# A helical minibinder against a DUF4143 protein

A histidine stands on a helix of this target, a DUF4143 domain-containing protein from Sphingobacterium, about one turn from a phenylalanine. Around the pair lie a short loop, a strand carrying a glutamate and a lysine-rich helix. The binding described here was predicted in silico, and both the structures and the outcomes were computed, not measured.

Target sequence: MQQKFLKTTRVTIKGYVFNGKKHIYLKSLYEINFCHYLNFLLQHKAIQDWEYEPDTFWFENIKRGTNNYLPDFRVLENNGEFTYYEVKGYMDKKSATKIKRMAKYHPDIKLILVDKPVYEDIKKKRGIIKNWGHYLTEKPISV

Starting 73-residue minibinder: MTEEEKLQAELGSLMANGNEDEVKELKDIYGKVQAVRADLIAKEGDNEQVQEAFLSIFADQLEMFKEEKAARQ

Structure prediction before any mutation:
């Protein structure tokens, strides 16, 4: 078998992380590590639960472009309220538009952007966050 | 003595009996645990659930440190 060189300039990290119920396929290292942070909070009962992409929000009276939005994460806080998170390594115009529309059409929904500064602040604590950086490349077959 | 006071006393004992690198590690651990506590307070307020989460994290980190230290021989 010939040994293949890895690409030297761009690596897209994708993989599975277990959330306590199921393995979830994540499409970036930011999302993977945010899962580990949520699992850490869950382990210590700082939150009650979390889900990946459980709820789609619709924007009424939009004639052009995207009329809905699916935040990356929903967290069930200890007070029974939901907090949604969008995890974004860089902000593009589409994401900025969707966040603006959430504030306009769903002002009662708590949505937090995990951009690079927010992510890096969490990363500073990685030494106490179990499994930071870890992921599976294949979904386990059973259980 | 409260559970927090017990953990603080344990931290103090570990630092007093630790070498320079161990003291640095313990200070780093404590700083990170306090940063998580501060984030939770900012989000939810200073309440019993936040306090319980903080104590669980703090206790877990001290236990992990002691296990690692014992394994070094």
């Amino acid at each position: 078998m010939q040994q293949k060189f890895l690409k030297t300039t761009r690596v897209t990290i994708k993989g599975y992380v277990f959330n306590g119920k199921k393995h979830i396929y994540l499409k970036s290292l930011y999302e993977i590590n945010f899962c580990h942070y949520l699992n850490f909070l869950l382990q210590h009962k700082a939150i009650q639960d979390w889900e990946y992409e459980p709820d789609t929000f619709w924007f009424e009276n939009i004639k052009r472009g995207t009329n809905n939005y699916l935040p990356d994460f929903r967290v069930l806080e200890n007070n029974g309220e939901f907090t949604y998170y969008e995890v974004k390594g860089y902000m593009d115009k589409k994401s900025a538009t969707k966040i603006k529309r959430m504030a306009k059409y769903h002002p009662d929904i708590k949505l937090i952007l995990v951009d690079k500064p927010v992510y890096e602040d969490i990363k500073k604590k990685r030494g106490i966050i179990k499994n930071w950086g870890h992921y599976l490349t294949e979904k386990p077959i059973s259980v | 003595m409260t559970e927090e006071e017990k953990l603080q006393a344990e931290l103090g004992s570990l630092m007093a009996n630790g070498n320079e690198d161990e003291v640095k590690e313990l200070k780093d651990i404590y700083g990170k645990v306090q940063a998580v506590r501060a984030d939770l307070i900012a989000k939810e307020g200073d309440n019993e659930q936040v306090q319980e989460a903080f104590l669980s994290i703090f206790a877990d980190q001290l236990e992990m440190f002691k296990e690692e230290k014992a394994a070094r021989q």

The binder met the site with two helices. Its second helix ran from the target's Lys125 and Ile128, past Phe40, to Ala46 and Glu77. Its third lay across the target's His44. Each round made one or two changes to the parent sequence, the best design up to that point.

## The ends of the interface

Round 1 brought K32M + E44M, and predicted affinity improved. The binder's Lys32 had rested against the target's Lys125 and Ile128, and methionine kept both contacts while also reaching Gly127. At the other end, the binder's Glu44 had sat near the target's Glu77, whereas Met44 packed against the target's Lys45 and Ala46. Each change removed a charge from beside a like charge, so either could have helped. Both were kept.

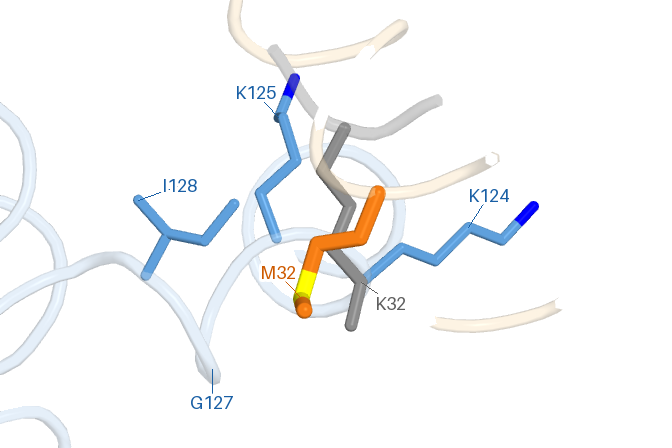
K32M near the target's Lys124, Lys125, Gly127 and Ile128, with the old side chain gray, the new one orange and target residues blue. Dashes in these pictures mark polar contacts in a single prediction; the description keeps to bonds found in a majority of the models.

In round 2, Q51K was compared with the parent sequence, and its predicted binding was judged better. Neither residue at this third-helix position held a steady contact with the target. The binder's Leu40 and Gln49 regained contacts with the target's Ala46 and Asn78 that had lapsed in round 1, but others faded, leaving the gain without a clear explanation. Lys51 was carried forward.

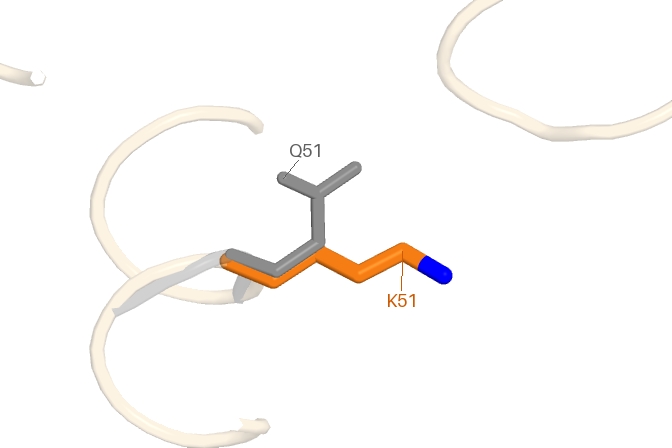
Q51K, with the old binder laid onto the new pose and no target residue close enough to draw.

## Around the target's Phe40, His44 and Lys125

Grafting I57H onto the parent sequence in round 3 greatly loosened its modelled grip. The binder's Ile57 had packed against the rings of the target's Phe40 and His44, and with histidine there, no reliable pose emerged. A flat, polar ring was probably a poor substitute for a branched hydrocarbon in that space.

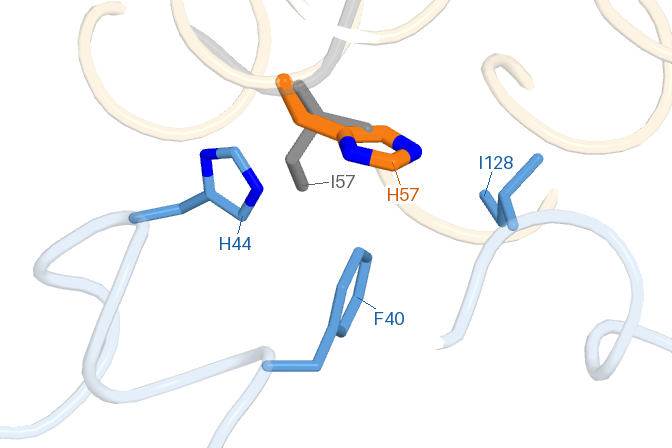
I57H laid onto the earlier pose, with the target's Phe40, His44 and Ile128.

Round 4's A35S + D60S appeared to have lower affinity in the prediction. Like the alanine before it, the binder's Ser35 touched the target's Lys125, and it added a hydrogen bond. But the binder's Asp60 had been hydrogen bonding to the target's Gln43 and leaning on His44, and the shorter Ser60 held neither. That loss may have outweighed the new bond.

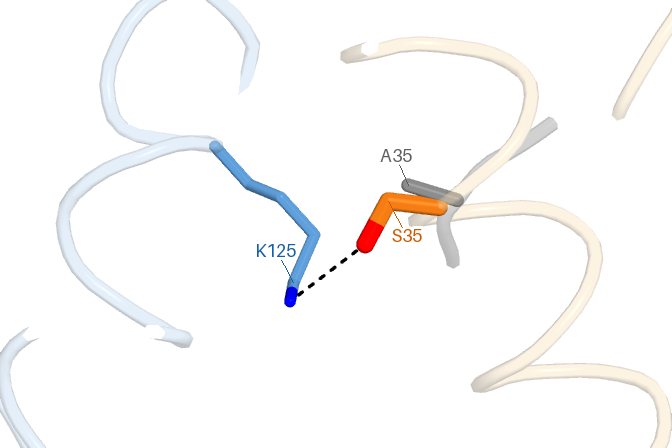
A35S beside the target's Lys125.

Round 5 introduced A35Y + I57L, and computed affinity fell sharply. The complex could not be modelled with confidence. Tyrosine may have crowded the target's Lys125, where the binder's small Ala35 had fitted, or leucine's different branching may have spoiled the packing on the target's Phe40 and His44.

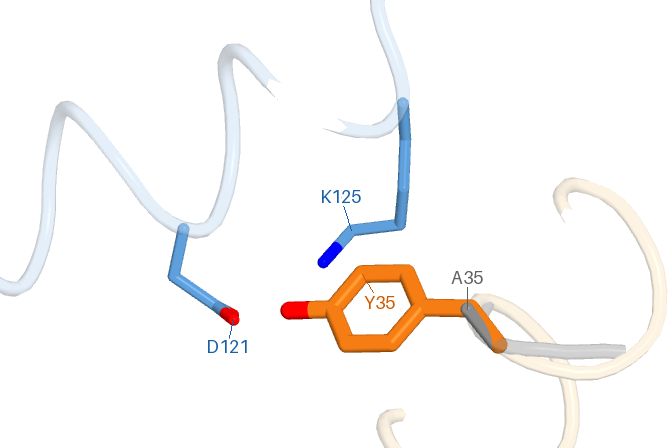
A35Y laid onto the earlier pose, with the target's Asp121 and Lys125.

Set against the parent sequence in round 6, M32F + I57V was predicted to bind far worse. Again there was no dependable pose. A rigid ring replaced the flexible methionine along the target's Lys125, Gly127 and Ile128, while valine offered the target's Phe40 and His44 one carbon fewer. Both changes were hydrophobic, which suggested that shape mattered too.

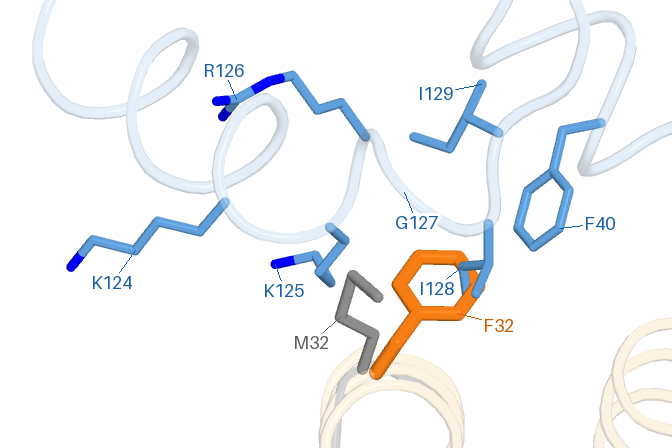
M32F laid onto the earlier pose, with the target's Phe40 and Lys124 through Ile129.

Adding A35D + S56T in round 7 weakened the predicted hold considerably. The binder's Asp35 packed against the target's Lys125 as alanine had, without forming a salt bridge. The binder's Ser56 had both touched and hydrogen bonded to the target's His44, but threonine made no steady contact despite keeping a hydroxyl. Its extra methyl may have got in the way, though the aspartate could share the blame.

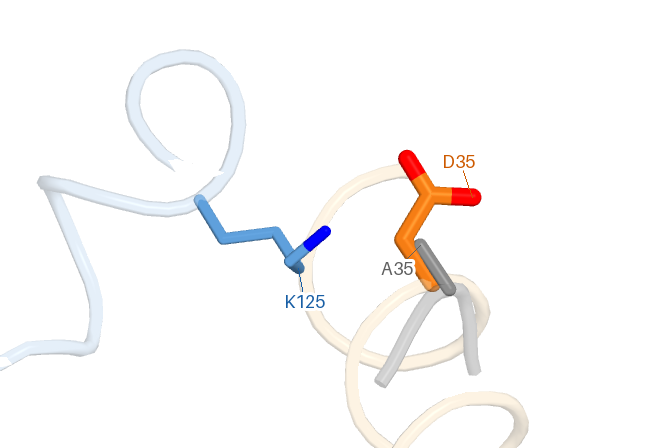
A35D beside the target's Lys125.

In round 8, I57W came out with much lower modelled affinity. The isoleucine's packing on the target's Phe40 and His44 gave way to an uncertain pose. Tryptophan could in principle stack with those rings, but it was probably too bulky for the space.

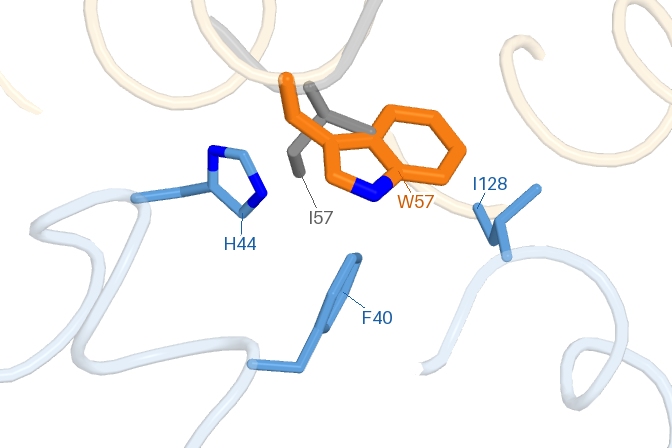
I57W laid onto the earlier pose, with the target's Phe40, His44 and Ile128.

## The target's Ala46 loop and the binder's second helix

Round 9 tested M32K + A53L, and predicted affinity dropped steeply. Restoring the binder's Lys32 gave up the contact with the target's Gly127 and returned a positive charge to the neighbourhood of Lys125. The binder's Ala53 had touched the target's Ala46, and leucine reached Lys45 as well. Yet the binder's Leu40 and Gln49 lost their contacts, and its Ser56 lost the hydrogen bond to the target's His44.

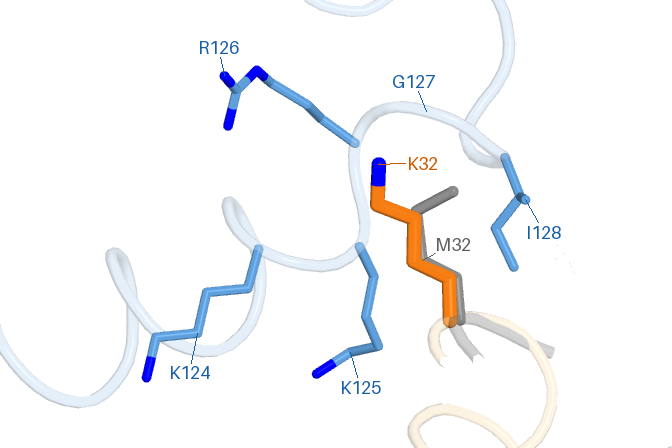
M32K beside the target's Lys124 through Ile128.

The round 10 variant, R37Y + M44K, was judged a better binder than the parent sequence in the model. By then the binder's Met44 only grazed the target's Ala46 and Asn78. Lysine formed a salt bridge with the target's Glu77 and a hydrogen bond to the backbone of Ala46. Binder position 37 had no steady contact as arginine or tyrosine, so the lysine was the likelier cause, although it was not tested alone. Both changes joined the parent sequence.

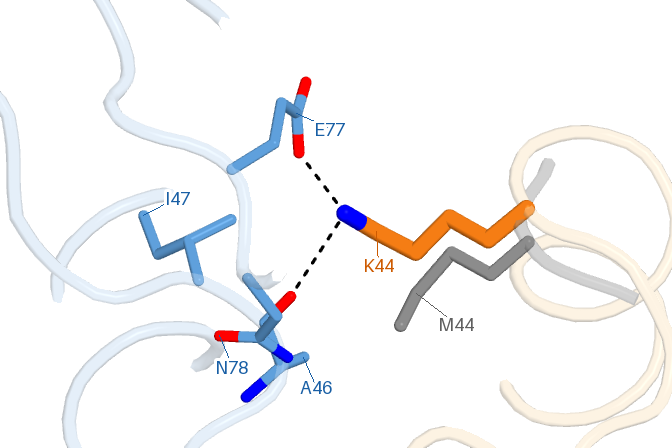
M44K with the target's Ala46, Ile47, Glu77 and Asn78.

Putting M32E + V36P into the parent sequence in round 11 badly eroded its computed grip. No trustworthy pose remained. The binder's Val36 had packed between the target's Phe40 and Lys125, and a proline there could have disrupted the second helix. Glutamate also put a charge where methionine had covered the target's Gly127 and Ile128.

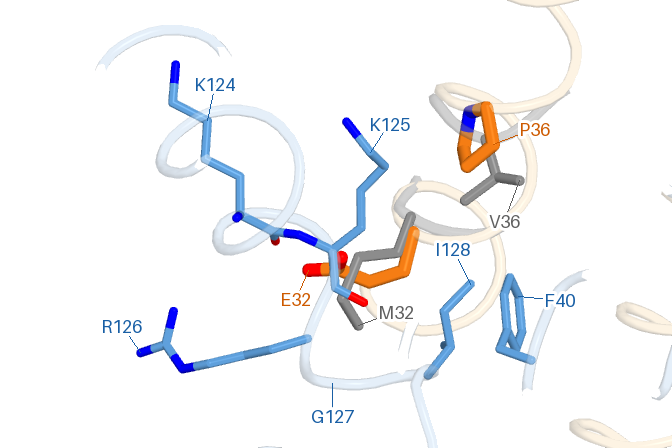
M32E + V36P laid onto the earlier pose, with the target's Phe40 and Lys124 through Ile128.

In round 12, A53L on its own seemed to lower predicted affinity. Leucine still touched the target's Ala46, but the losses of round 9 recurred: the binder's Leu40 left the target's Ala46, Gln49 left the target's Asn78, and Ser56 no longer bonded to the target's His44. The larger side chain probably propped the binder away from the loop.

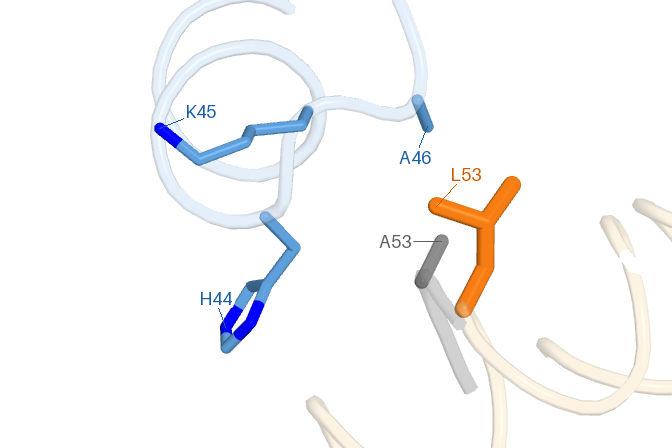
A53L with the target's His44, Lys45 and Ala46.

Round 13 paired V33Y + V36E, and modelled affinity worsened greatly. The binder's Val33 had only brushed the target's Ile128, while Val36 had lain against Phe40 and Lys125. The variant could not be placed reliably. Pressing a carboxylate against the target's Phe40 was a plausible cost, though the tyrosine's bulk may have contributed.

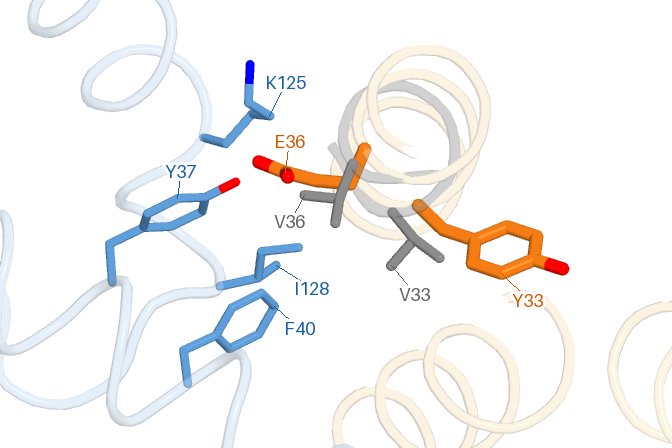
V33Y + V36E laid onto the earlier pose, with the target's Tyr37, Phe40, Lys125 and Ile128.

## The binder's third helix against the target's His44

Compared with the parent sequence in round 14, L40R + S56H was predicted to bind much more weakly. The model found no convincing arrangement. Arginine replaced the binder's nonpolar contact with the target's Ala46 with a long, charged side chain, and histidine put a ring where a small serine had met the target's His44. Either could have disturbed the fit.

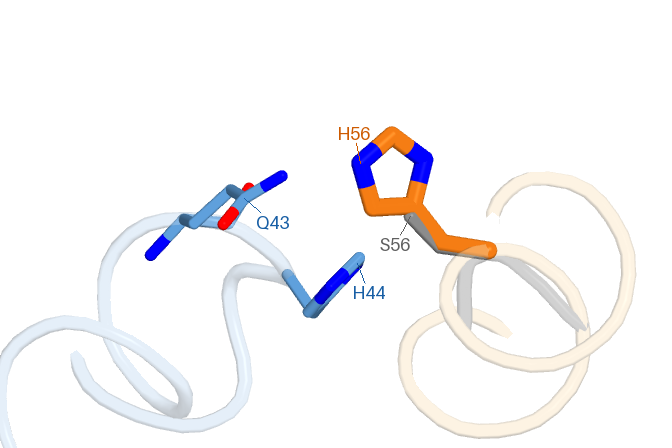
S56H laid onto the earlier pose, with the target's Gln43 and His44.

Swapping in S56V in round 15 greatly slackened the expected grip. Valine still packed on the target's His44 but had no hydroxyl to bond with it. The binder's Asp60 switched its hydrogen bond from the target's Gln43 to His44, which apparently did not compensate. Together with the threonine and histidine variants, this suggested that the position needed both a hydroxyl and very little bulk.

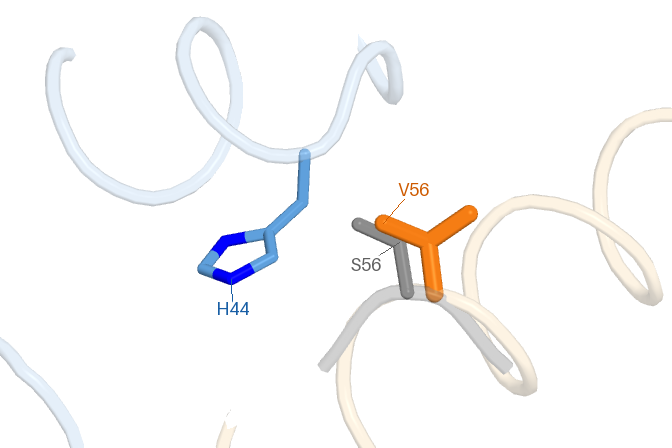
S56V beside the target's His44.

Round 16's L40A + S56T showed far lower predicted affinity. Its pose was too uncertain to read contacts from. Alanine shortened the binder's reach toward the target's Ala46, and threonine again added a branch beside the target's His44, but their effects could not be separated.

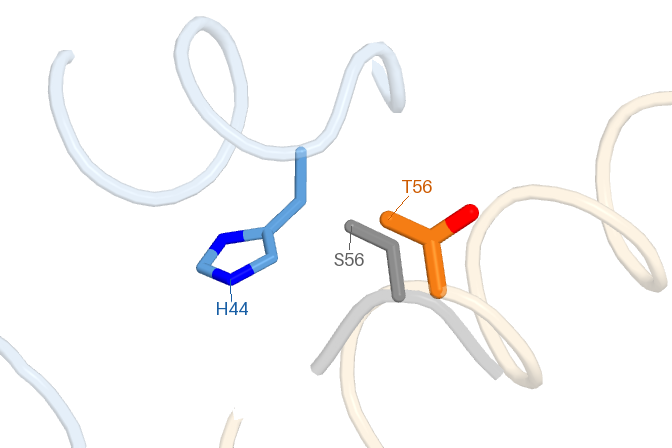
S56T beside the target's His44.

Round 17 tried I57Q, and computed affinity declined sharply. Glutamine put a polar amide where isoleucine had packed on the target's Phe40 and His44, and no credible pose resulted. Like the other substitutions here, it pointed to a space suited to isoleucine's particular nonpolar shape.

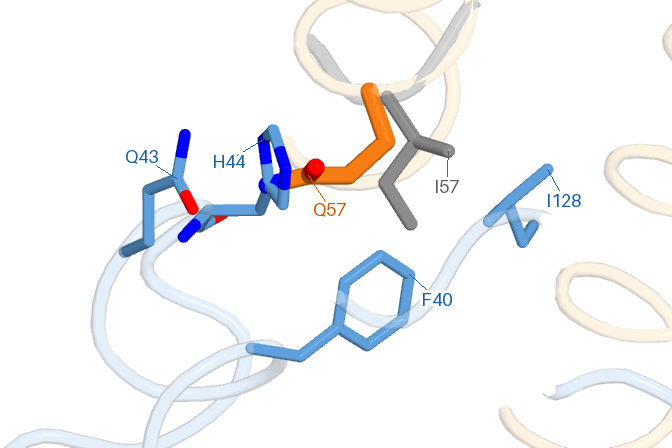
I57Q laid onto the earlier pose, with the target's Phe40, Gln43, His44 and Ile128.

## The whole interface

The best design was the one from round 10, which differed from the start by K32M + R37Y + E44K + Q51K. It was predicted to bind far better than the starting design, with a confidently modelled interface.

Final sequence: MTEEEKLQAELGSLMANGNEDEVKELKDIYGMVQAVYADLIAKKGDNEQVKEAFLSIFADQLEMFKEEKAARQ

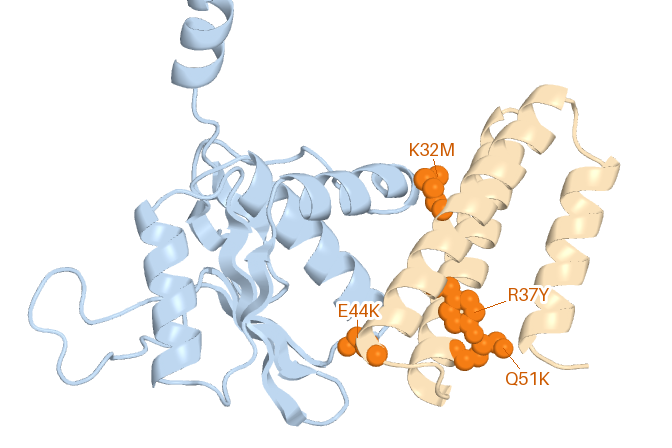
The final complex, with the target pale blue, the binder pale orange and the side chains that differ from the start as orange spheres.

At the centre, the predictions favored a close fit around the target's Phe40 and His44. On the binder, that meant isoleucine at 57, serine at 56 to hydrogen bond with the histidine, and a small alanine at 53 beside the target's Ala46. Single changes supported each of these. Paired changes gave weaker support for nonpolar Val36 and Leu40, small Ala35, and Asp60 reaching the target's Gln43.

At the ends, the predictions favored a flexible, uncharged methionine at binder position 32, along the target's Lys125 to Ile128, and positive charge facing the target's Glu77. The binder's Lys43 and Lys44 both formed salt bridges with that glutamate, and Lys43 also hydrogen bonded to the target's Tyr85.

The models argued against replacing the binder's Ile57, adding bulk or branching at 56, enlarging 53, or putting proline or a charge at 36. This target appeared to leave room for adjustment at its edges and very little around its histidine.